The target is an ASCH domain-containing protein, with this sequence: MFHHLKILPEHFIPVLEGVKLAELRKNDRNYQVGDILVLCEWNGEYTGEACEREVVHVADVGSYLPGYVLLSMRVANEADNIPSK

The starting binder is a 120-residue nanobody (VHH): QLQLVESGGGLVQAGGSLRLSCTASGFSYTMGWFRQGPGKEREFVASISVRSGFTYYADSVKGRFTISRDNAKNTLYLQMNSLKSEDTAVYYCAASRRLRLFNADGFDYWGKGTRVTVSS

Predicted complex (target, then binder):
């Protein structure tokens, strides 16, 4: 399943850099392990940049924040990585 | 190394329809259509993510144009309906090695273009 999500630039860049490995989201989309997050950079309008991340774990955080999940994710393909060198 | 060849351009009357095709010689993560009208800068039309099939459209074509892709033929399509004179342009197929929505600077490969003329 593919989920198209808006993400602010200050969070998008760390995802591209491989520093941000999780997304905290309201579970209004019934996220499952193996689903693909299509993270579209958005700052009040789409910037035109996007990346894909595969959900590898879904943590129910409802005891802390009702209705939310913490989505652990990994790179879906090598081309989405920002080169580290 | 990735080559893109457009076809399907031509002369069509306003309100008519036309389907553009673009055959790619290799794999890419995003394919899209851009256009350049007479005396204008190149502008984004539509894009599709090759893996997810996610589509994005410029506001000016939303509801009238449909981007699609045939994976078996490695061919990108643009179905253009309800054509207007302002759709007259050279249409370019473009491809990116990364996921993009519409930023032309992020598209690495470009076709030579196919001309669409919409007469009133």
């Amino acid at each position: 399943m593919f989920h198209h999500l808006k993400i602010l630039p200050e969070h998008f860049i760390p995802v591209l850099e491989g520093v941000k490995l999780a997304e905290l989201r309201k579970n209004d989309r019934n996220y499952q392990v193996g689903d693909i997050l299509v993270l579209c950079e958005w700052n009040g309008e789409y910037t035109g940049e996007a990346c894909e991340r595969e959900v590898v774990h879904v943590a129910d955080v409802g005891s802390y924040l009702p209705g939310y999940v913490l989505l652990s994710m990994r790179v879906a393909n090598e081309a989405d990585n920002i080169p580290s060198k | 190394q990735l080559q893109l060849v457009e076809s399907g351009g031509g002369l069509v009357q306003a309100g008519g329809s036309l389907r553009l095709s673009c055959t790619a010689s290799g794999f890419s993560y995003t394919m899209g259509w851009f256009r350049q009208g007479p005396g204008k800068e190149r502008e984004f039309v539509a894009s599709i993510s090759v893996r997810s099939g996610f589509t994005y459209y410029a506001d000016s074509v939303k509801g009238r144009f449909t981007i699609s892709r045939d994976n078996a033929k490695n061919t990108l399509y643009l179905q253009m309906n309800s054509l207007k004179s302002e759709d007259t342009a050279v249409y370019y197929c473009a491809a990116s090695r990364r996921l993009r929505l519409f930023n032309a600077d992020g598209f690495d490969y470009w076709g030579k273009g196919t001309r669409v003329t919409v007469s009133s």

Residues are numbered sequentially along each chain, not by an antibody scheme. All structures and outcomes here come from computational prediction, and none is measured. The starting nanobody has no reliable placement on the target, so no contacts can be assigned to its binding loops, CDR1, CDR2 and CDR3.

## Design 1

The Arg97→Phe change in CDR3 seems to do nothing for predicted binding. An aromatic ring replaces a positive charge, but the binder's placement stays uncertain and there are no contacts to compare. The start remains the incumbent, the best design so far.

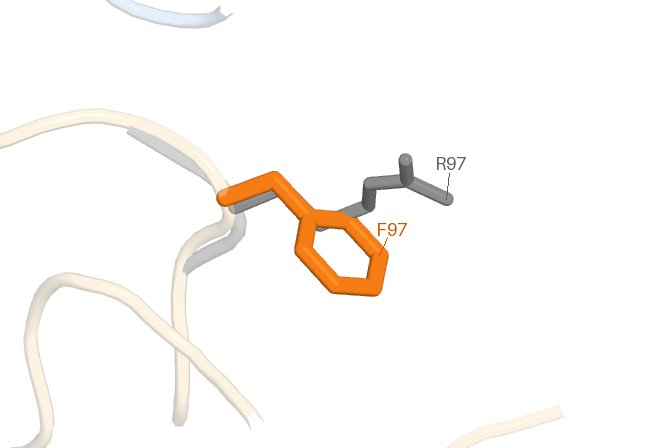
Arg97→Phe, with the old side chain gray and the new one orange; target residues are blue in close-ups, though none is near enough to appear here. Only one of the repeated predictions is pictured each time, with dashes for its possible hydrogen bonds; the text goes by what most predictions agree on, which may be fewer bonds.

## Design 2

With Ser52→Arg in CDR2 and Arg98→Tyr and Phe102→Arg in CDR3, predicted affinity decreases relative to the incumbent. Neither design docks convincingly, so contacts cannot explain the decline. The changes are dropped.

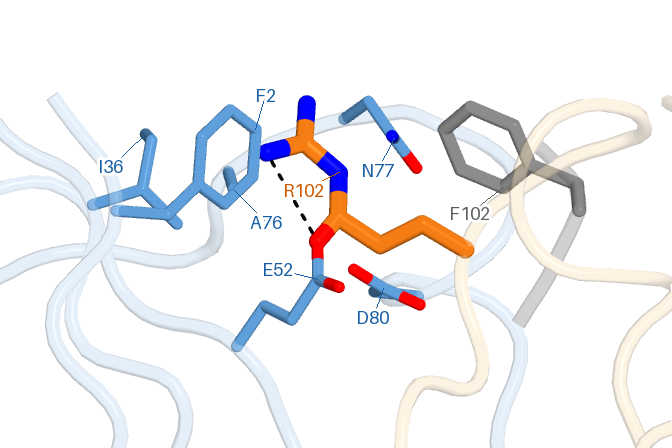
Phe102→Arg, with the old binder laid onto the new pose near target Phe2, Ile36, Glu52 and Asn77.

## Design 3

For target binding, Ser49→Phe in CDR2 with Arg97→His and Phe102→Thr in CDR3 is predicted to leave the binder on par with the incumbent. A definite pose does appear: Phe49 rests against target Val38 and Ala50, His97 grazes target Ala79, and Thr102 brushes target Thr47 and Gly48. These contacts bring no clear advantage, and the start stays.

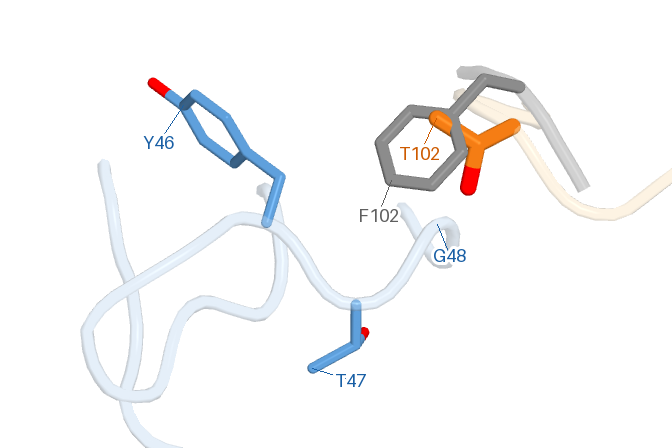
Phe102→Thr beside target Tyr46, Thr47 and Gly48.

## Design 4

The Tyr29→Ser change in CDR1 seems to help predicted binding. The previously unplaced binder takes a defined pose, with Ser29 hydrogen bonding to Asn77 in a target loop. A short side chain may put its hydroxyl within reach of that amide where tyrosine is too bulky to fit. Ser29 is carried forward in the new incumbent.

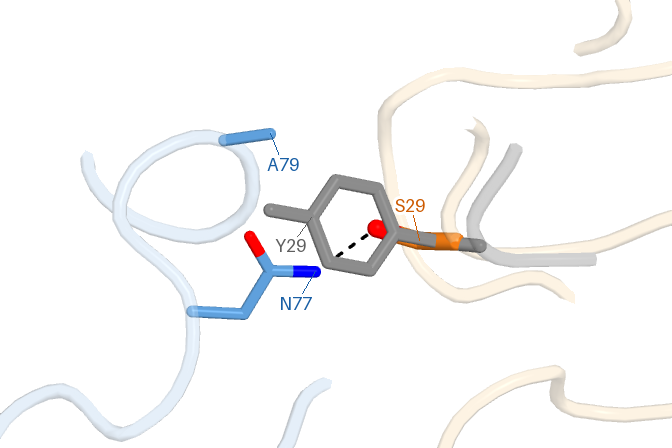
Tyr29→Ser beside target Asn77 and Ala79.

## Design 5

With Phe54→Gln in CDR2, computed affinity falls below the incumbent's. Phe54 lies against His4 on a target strand, whereas the glutamine design has no dependable pose. A flexible, polar amide probably substitutes poorly for a hydrophobic surface against the histidine ring, and Phe54 stays.

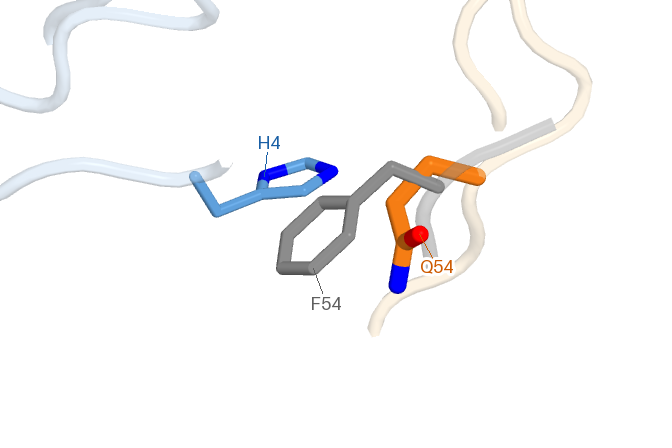
Phe54→Gln beside target His4.

## Design 6

Arg51→Ser and Phe54→Val in CDR2, with Arg97→Ser in CDR3, make the binder far inferior to the incumbent in predicted binding. In the incumbent, Arg51 meets target Phe2 and Glu52 and hydrogen bonds to the backbone of target Ala76. Phe54 covers target His4, while Arg97 only skims target Asn77 and Ala79. The shorter replacements plausibly fail to reach these partners, but the pose becomes uncertain and no single change can be blamed.

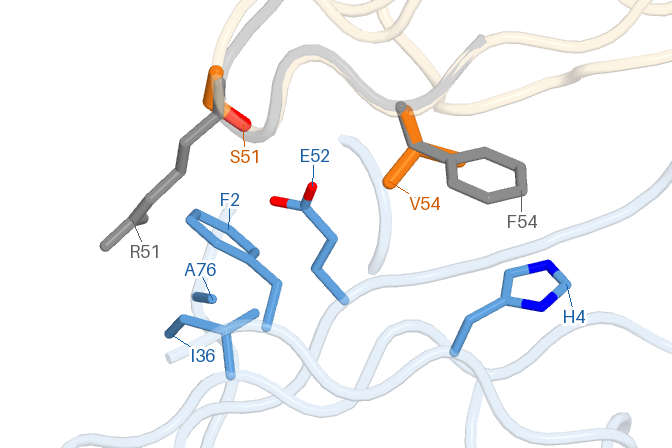
Arg51→Ser and Phe54→Val, laid onto the earlier pose near target Phe2, His4, Glu52 and Ala76.

## Design 7

The Phe102→Val change in CDR3 seems to hurt predicted binding badly. The phenylalanine ring lies along the target loop of Tyr46, Thr47 and Gly48, and with valine the binder has no settled position. Hydrophobicity alone appears insufficient here, perhaps because a small branched side chain cannot cover the loop as a flat ring does.

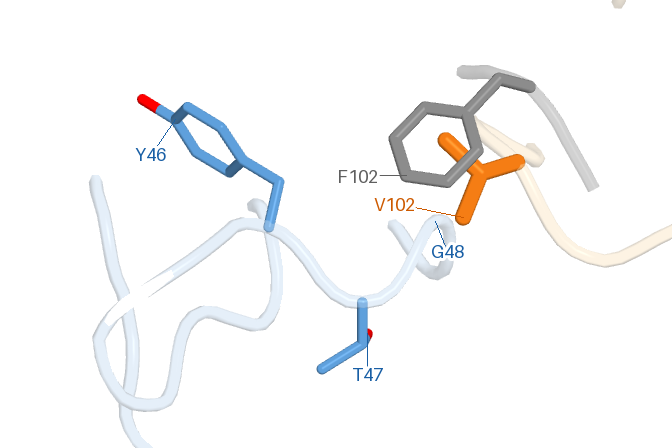
Phe102→Val beside target Tyr46, Thr47 and Gly48.

## Design 8

With Ser29→Gly in CDR1 and Leu99→Phe and Leu101→Phe in CDR3, modelled affinity decreases relative to the incumbent. Beforehand, Leu99 sits against target Ala50, Cys51 and Glu52, with a backbone hydrogen bond to target Asp80. Leu101 touches target Cys40, Tyr46, Gly48 and Ala50, and its backbone bonds to that of Gly48. Afterward, no pose is trustworthy. Glycine lacks the hydroxyl that serine offers target Asn77, and the rings may crowd the close backbone approach, but these effects cannot be separated.

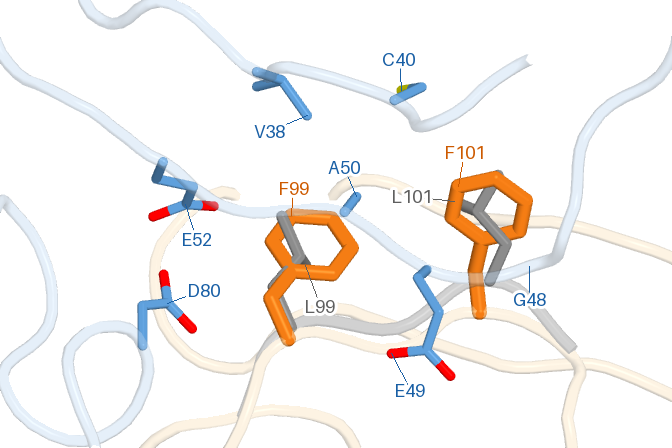
Leu99→Phe and Leu101→Phe among target Cys40, Gly48, Ala50, Glu52 and Asp80.

## Design 9

Arg51→Ile in CDR2, with Arg100→His and Phe102→Tyr in CDR3, is expected to make the binder bind far less well than the incumbent. The pose is no longer defined. Isoleucine's side chain cannot hydrogen bond to target Ala76, and the shorter, mostly neutral histidine is unlikely to keep Arg100's salt bridge with target Glu49. Tyrosine adds a hydroxyl to the ring that lay on target Tyr46 to Gly48, though its own effect is unknown.

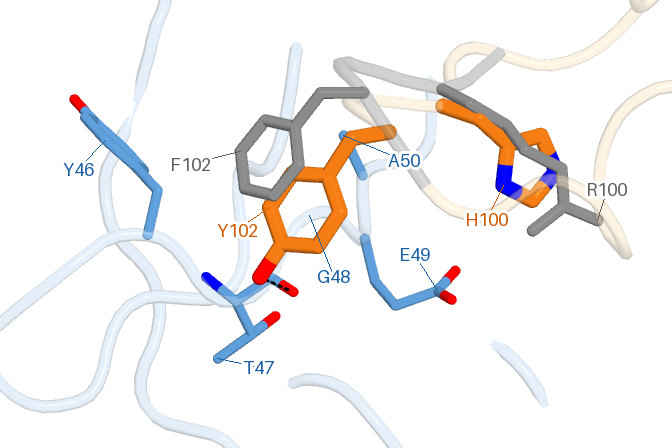
Phe102→Tyr and Arg100→His beside target Tyr46 through Ala50.

## Design 10

The Ser29→Thr change seems to make no difference to predicted binding. Threonine keeps the hydrogen bond to target Asn77, suggesting that either small hydroxyl side chain suits this spot and that the extra methyl group is tolerated. The incumbent keeps Ser29.

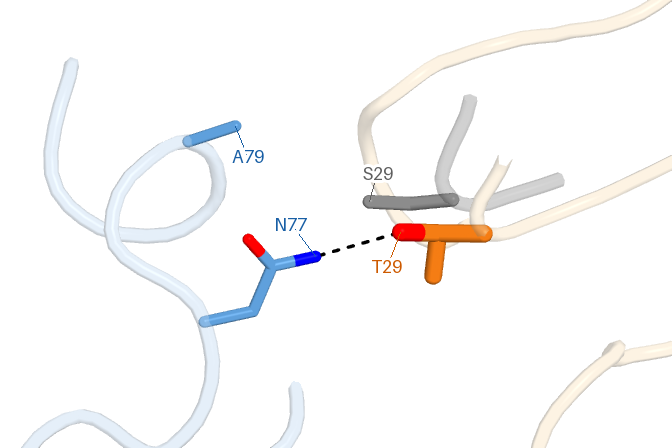
Ser29→Thr beside target Asn77 and Ala79.

## Design 11

With Ser49→Thr and Phe54→Met in CDR2 and Arg98→Lys in CDR3, predicted affinity increases relative to the incumbent. Thr49 gives up serine's hydrogen bond to target Glu52 and has no consistent partner. Met54, flexible but still hydrophobic, keeps target His4 and also reaches Cys40. Lys98 retains contact with target Ala79, trading arginine's Glu49 salt bridge and Asp80 contact for target Ile82.

Elsewhere, binder Leu99 gains a backbone-to-backbone hydrogen bond with target Ala50. Binder Tyr56 and Leu101 leave target Tyr46, and Leu101 also leaves Cys40. Better pairing with the target strand may outweigh these losses, although no change can be credited alone. All three pass into the new incumbent.

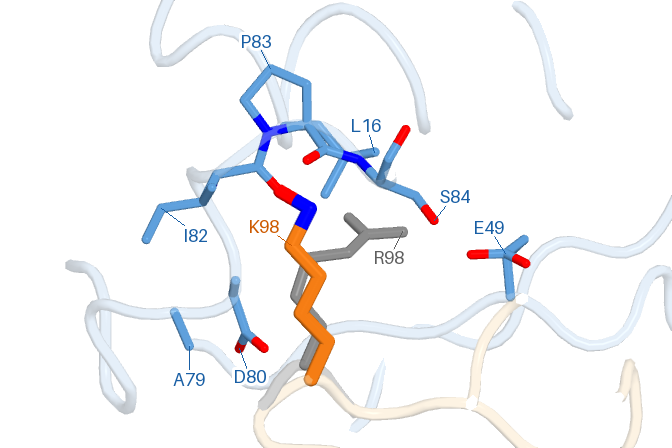
Arg98→Lys near target Glu49, Ala79, Asp80 and Ile82.

## Design 12

In predicted target binding, Lys98→Phe makes the binder inferior to the incumbent. The ring still meets target Ile82 but loses Ala79, and binder Ser29 loses its hydrogen bond to target Asn77. A long, flexible, positive side chain may fit this partly acidic region better than a rigid ring.

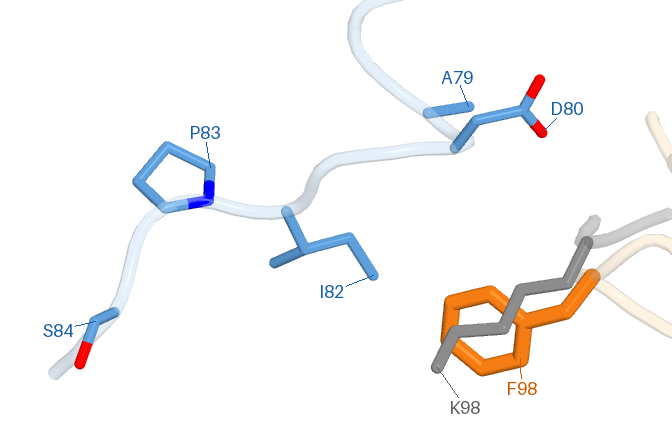
Lys98→Phe near target Ala79, Asp80 and Ile82.

## Design 13

The Ser52→Arg, Tyr56→Asp and Asp105→Glu changes seem to hurt predicted binding severely. In the incumbent's CDR2 region, Ser52 is tucked against target Phe2 and Tyr56 just reaches target Cys40, while Asp105 in CDR3 has no regular contact. The new design cannot be placed reliably. Arginine may be too large beside Phe2, though the other changes could also contribute.

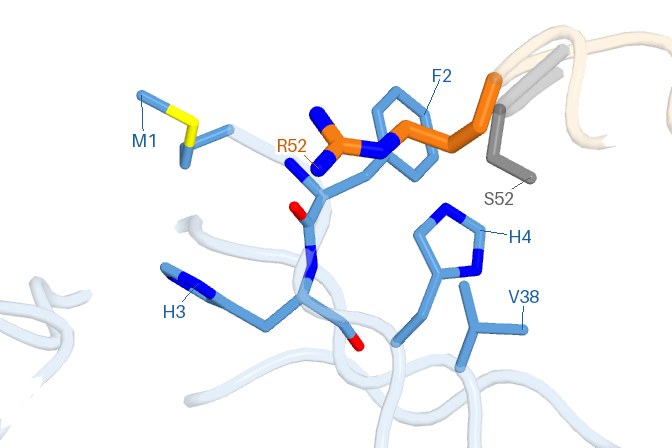
Ser52→Arg, laid onto the earlier pose near target Phe2, His3, His4 and Val38.

## Design 14

With Ser52→Gly, Arg97→Asn and Leu99→Tyr, computed affinity drops far below the incumbent's. The pose becomes uncertain. Arg97 has only glancing contact with target Asn77 and Ala79, so the other positions are likelier causes. Glycine removes the side chain next to target Phe2, and tyrosine may disturb Leu99's fit along target Ala50 to Glu52, including its backbone bond.

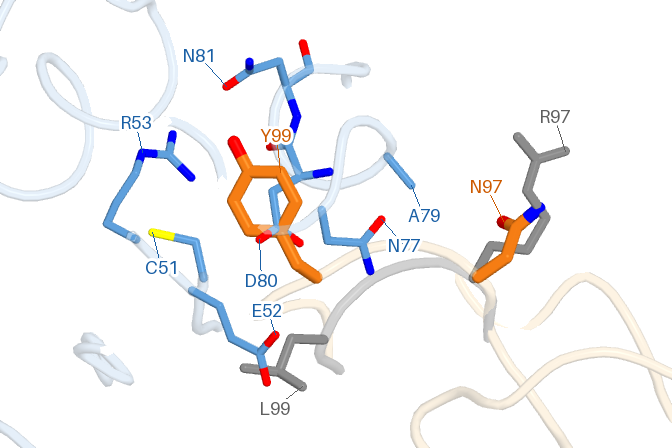
Leu99→Tyr and Arg97→Asn, laid onto the earlier pose near target Cys51, Glu52, Asn77 and Ala79.

## Design 15

Phe27→Thr in CDR1, with Ser52→Lys and Asp105→Asn, leaves the binder far inferior to the incumbent in modelled binding. No clear pose survives. Phe27 only brushes target Asn77 and Asp105 has no lasting partner, which points tentatively to lysine crowding the spot where Ser52 meets target Phe2. Losing Phe27 could also alter the shape of CDR1.

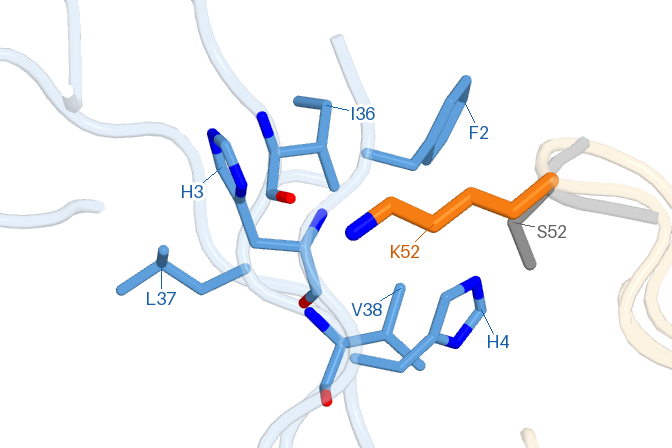
Ser52→Lys, laid onto the earlier pose near target Phe2, His4, Ile36 and Val38.

## Design 16

The Ser52→Ala, Met54→Phe and Lys98→Arg changes seem to help predicted binding greatly. Ala52 keeps the contact with target Phe2, now offering the ring a nonpolar methyl group. Phe54 gives up target Cys40 but spreads across Phe2, His3, His4 and Val38. Arg98 holds target Ile82 and loses Ala79. Binder Tyr56 gains a hydrogen bond to target His4, and binder Leu101 regains target Cys40.

Phe54 and Arg98 are also present in design 4, where the ring meets only His4. Its broader fit may therefore depend on Ala52, Thr49 or both, though no design isolates them. All three changes are kept.

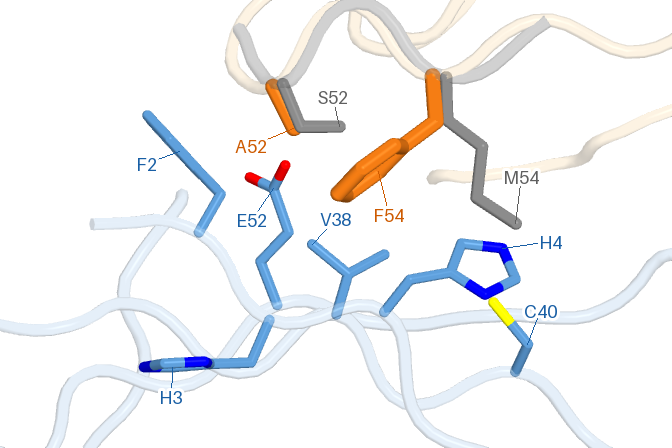
Met54→Phe and Ser52→Ala among target Phe2, His3, His4 and Val38.

## What the target wants

Design 16 is the best overall, with a confidently modelled interface and far better predicted binding than the start. Its net changes are Tyr29→Ser, Ser49→Thr and Ser52→Ala.

Final sequence: QLQLVESGGGLVQAGGSLRLSCTASGFSSTMGWFRQGPGKEREFVASITVRAGFTYYADSVKGRFTISRDNAKNTLYLQMNSLKSEDTAVYYCAASRRLRLFNADGFDYWGKGTRVTVSS

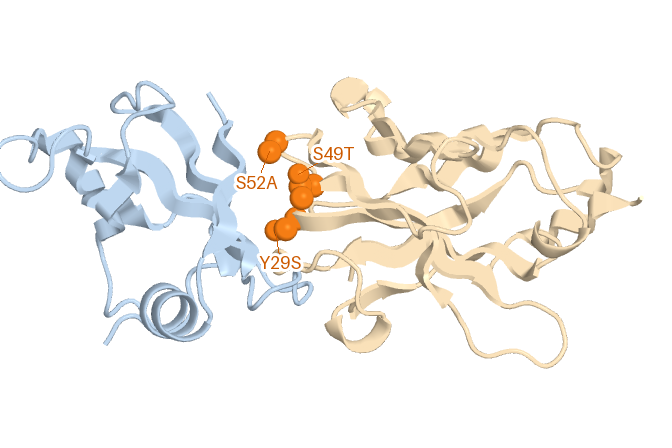
The final complex, with the target pale blue, the binder pale orange and side chains that differ from the start as orange spheres.

The predictions favor a CDR2 fitted closely to the target's strands. That means a small side chain at binder position 52 against target Phe2 and a large hydrophobic one at 54 over target His4, with alanine and phenylalanine in the best combination tried. Around them, binder Arg51 forms a salt bridge with target Glu52 and bonds to the Ala76 backbone, while binder Tyr56 bonds to target His4. In CDR1, serine or threonine at 29 supplies a hydrogen bond to target Asn77.

In CDR3, the predictions favor keeping Leu99 and Leu101, whose backbones pair with target Ala50 and Gly48, and Arg100 opposite target Glu49. Binder Phe102 covers the target's Tyr46 to Gly48 loop, where binder Asn103 bonds to the Thr47 backbone. Arginine or lysine suits position 98 beside target Ile82.

Single changes argue against tyrosine at binder position 29, glutamine at 54, phenylalanine at 98 and especially valine at 102. Long, charged side chains at 52, aromatic rings at 99 or 101, and the loss of Arg51 or Arg100 also look unfavorable, although that evidence comes only from combined changes.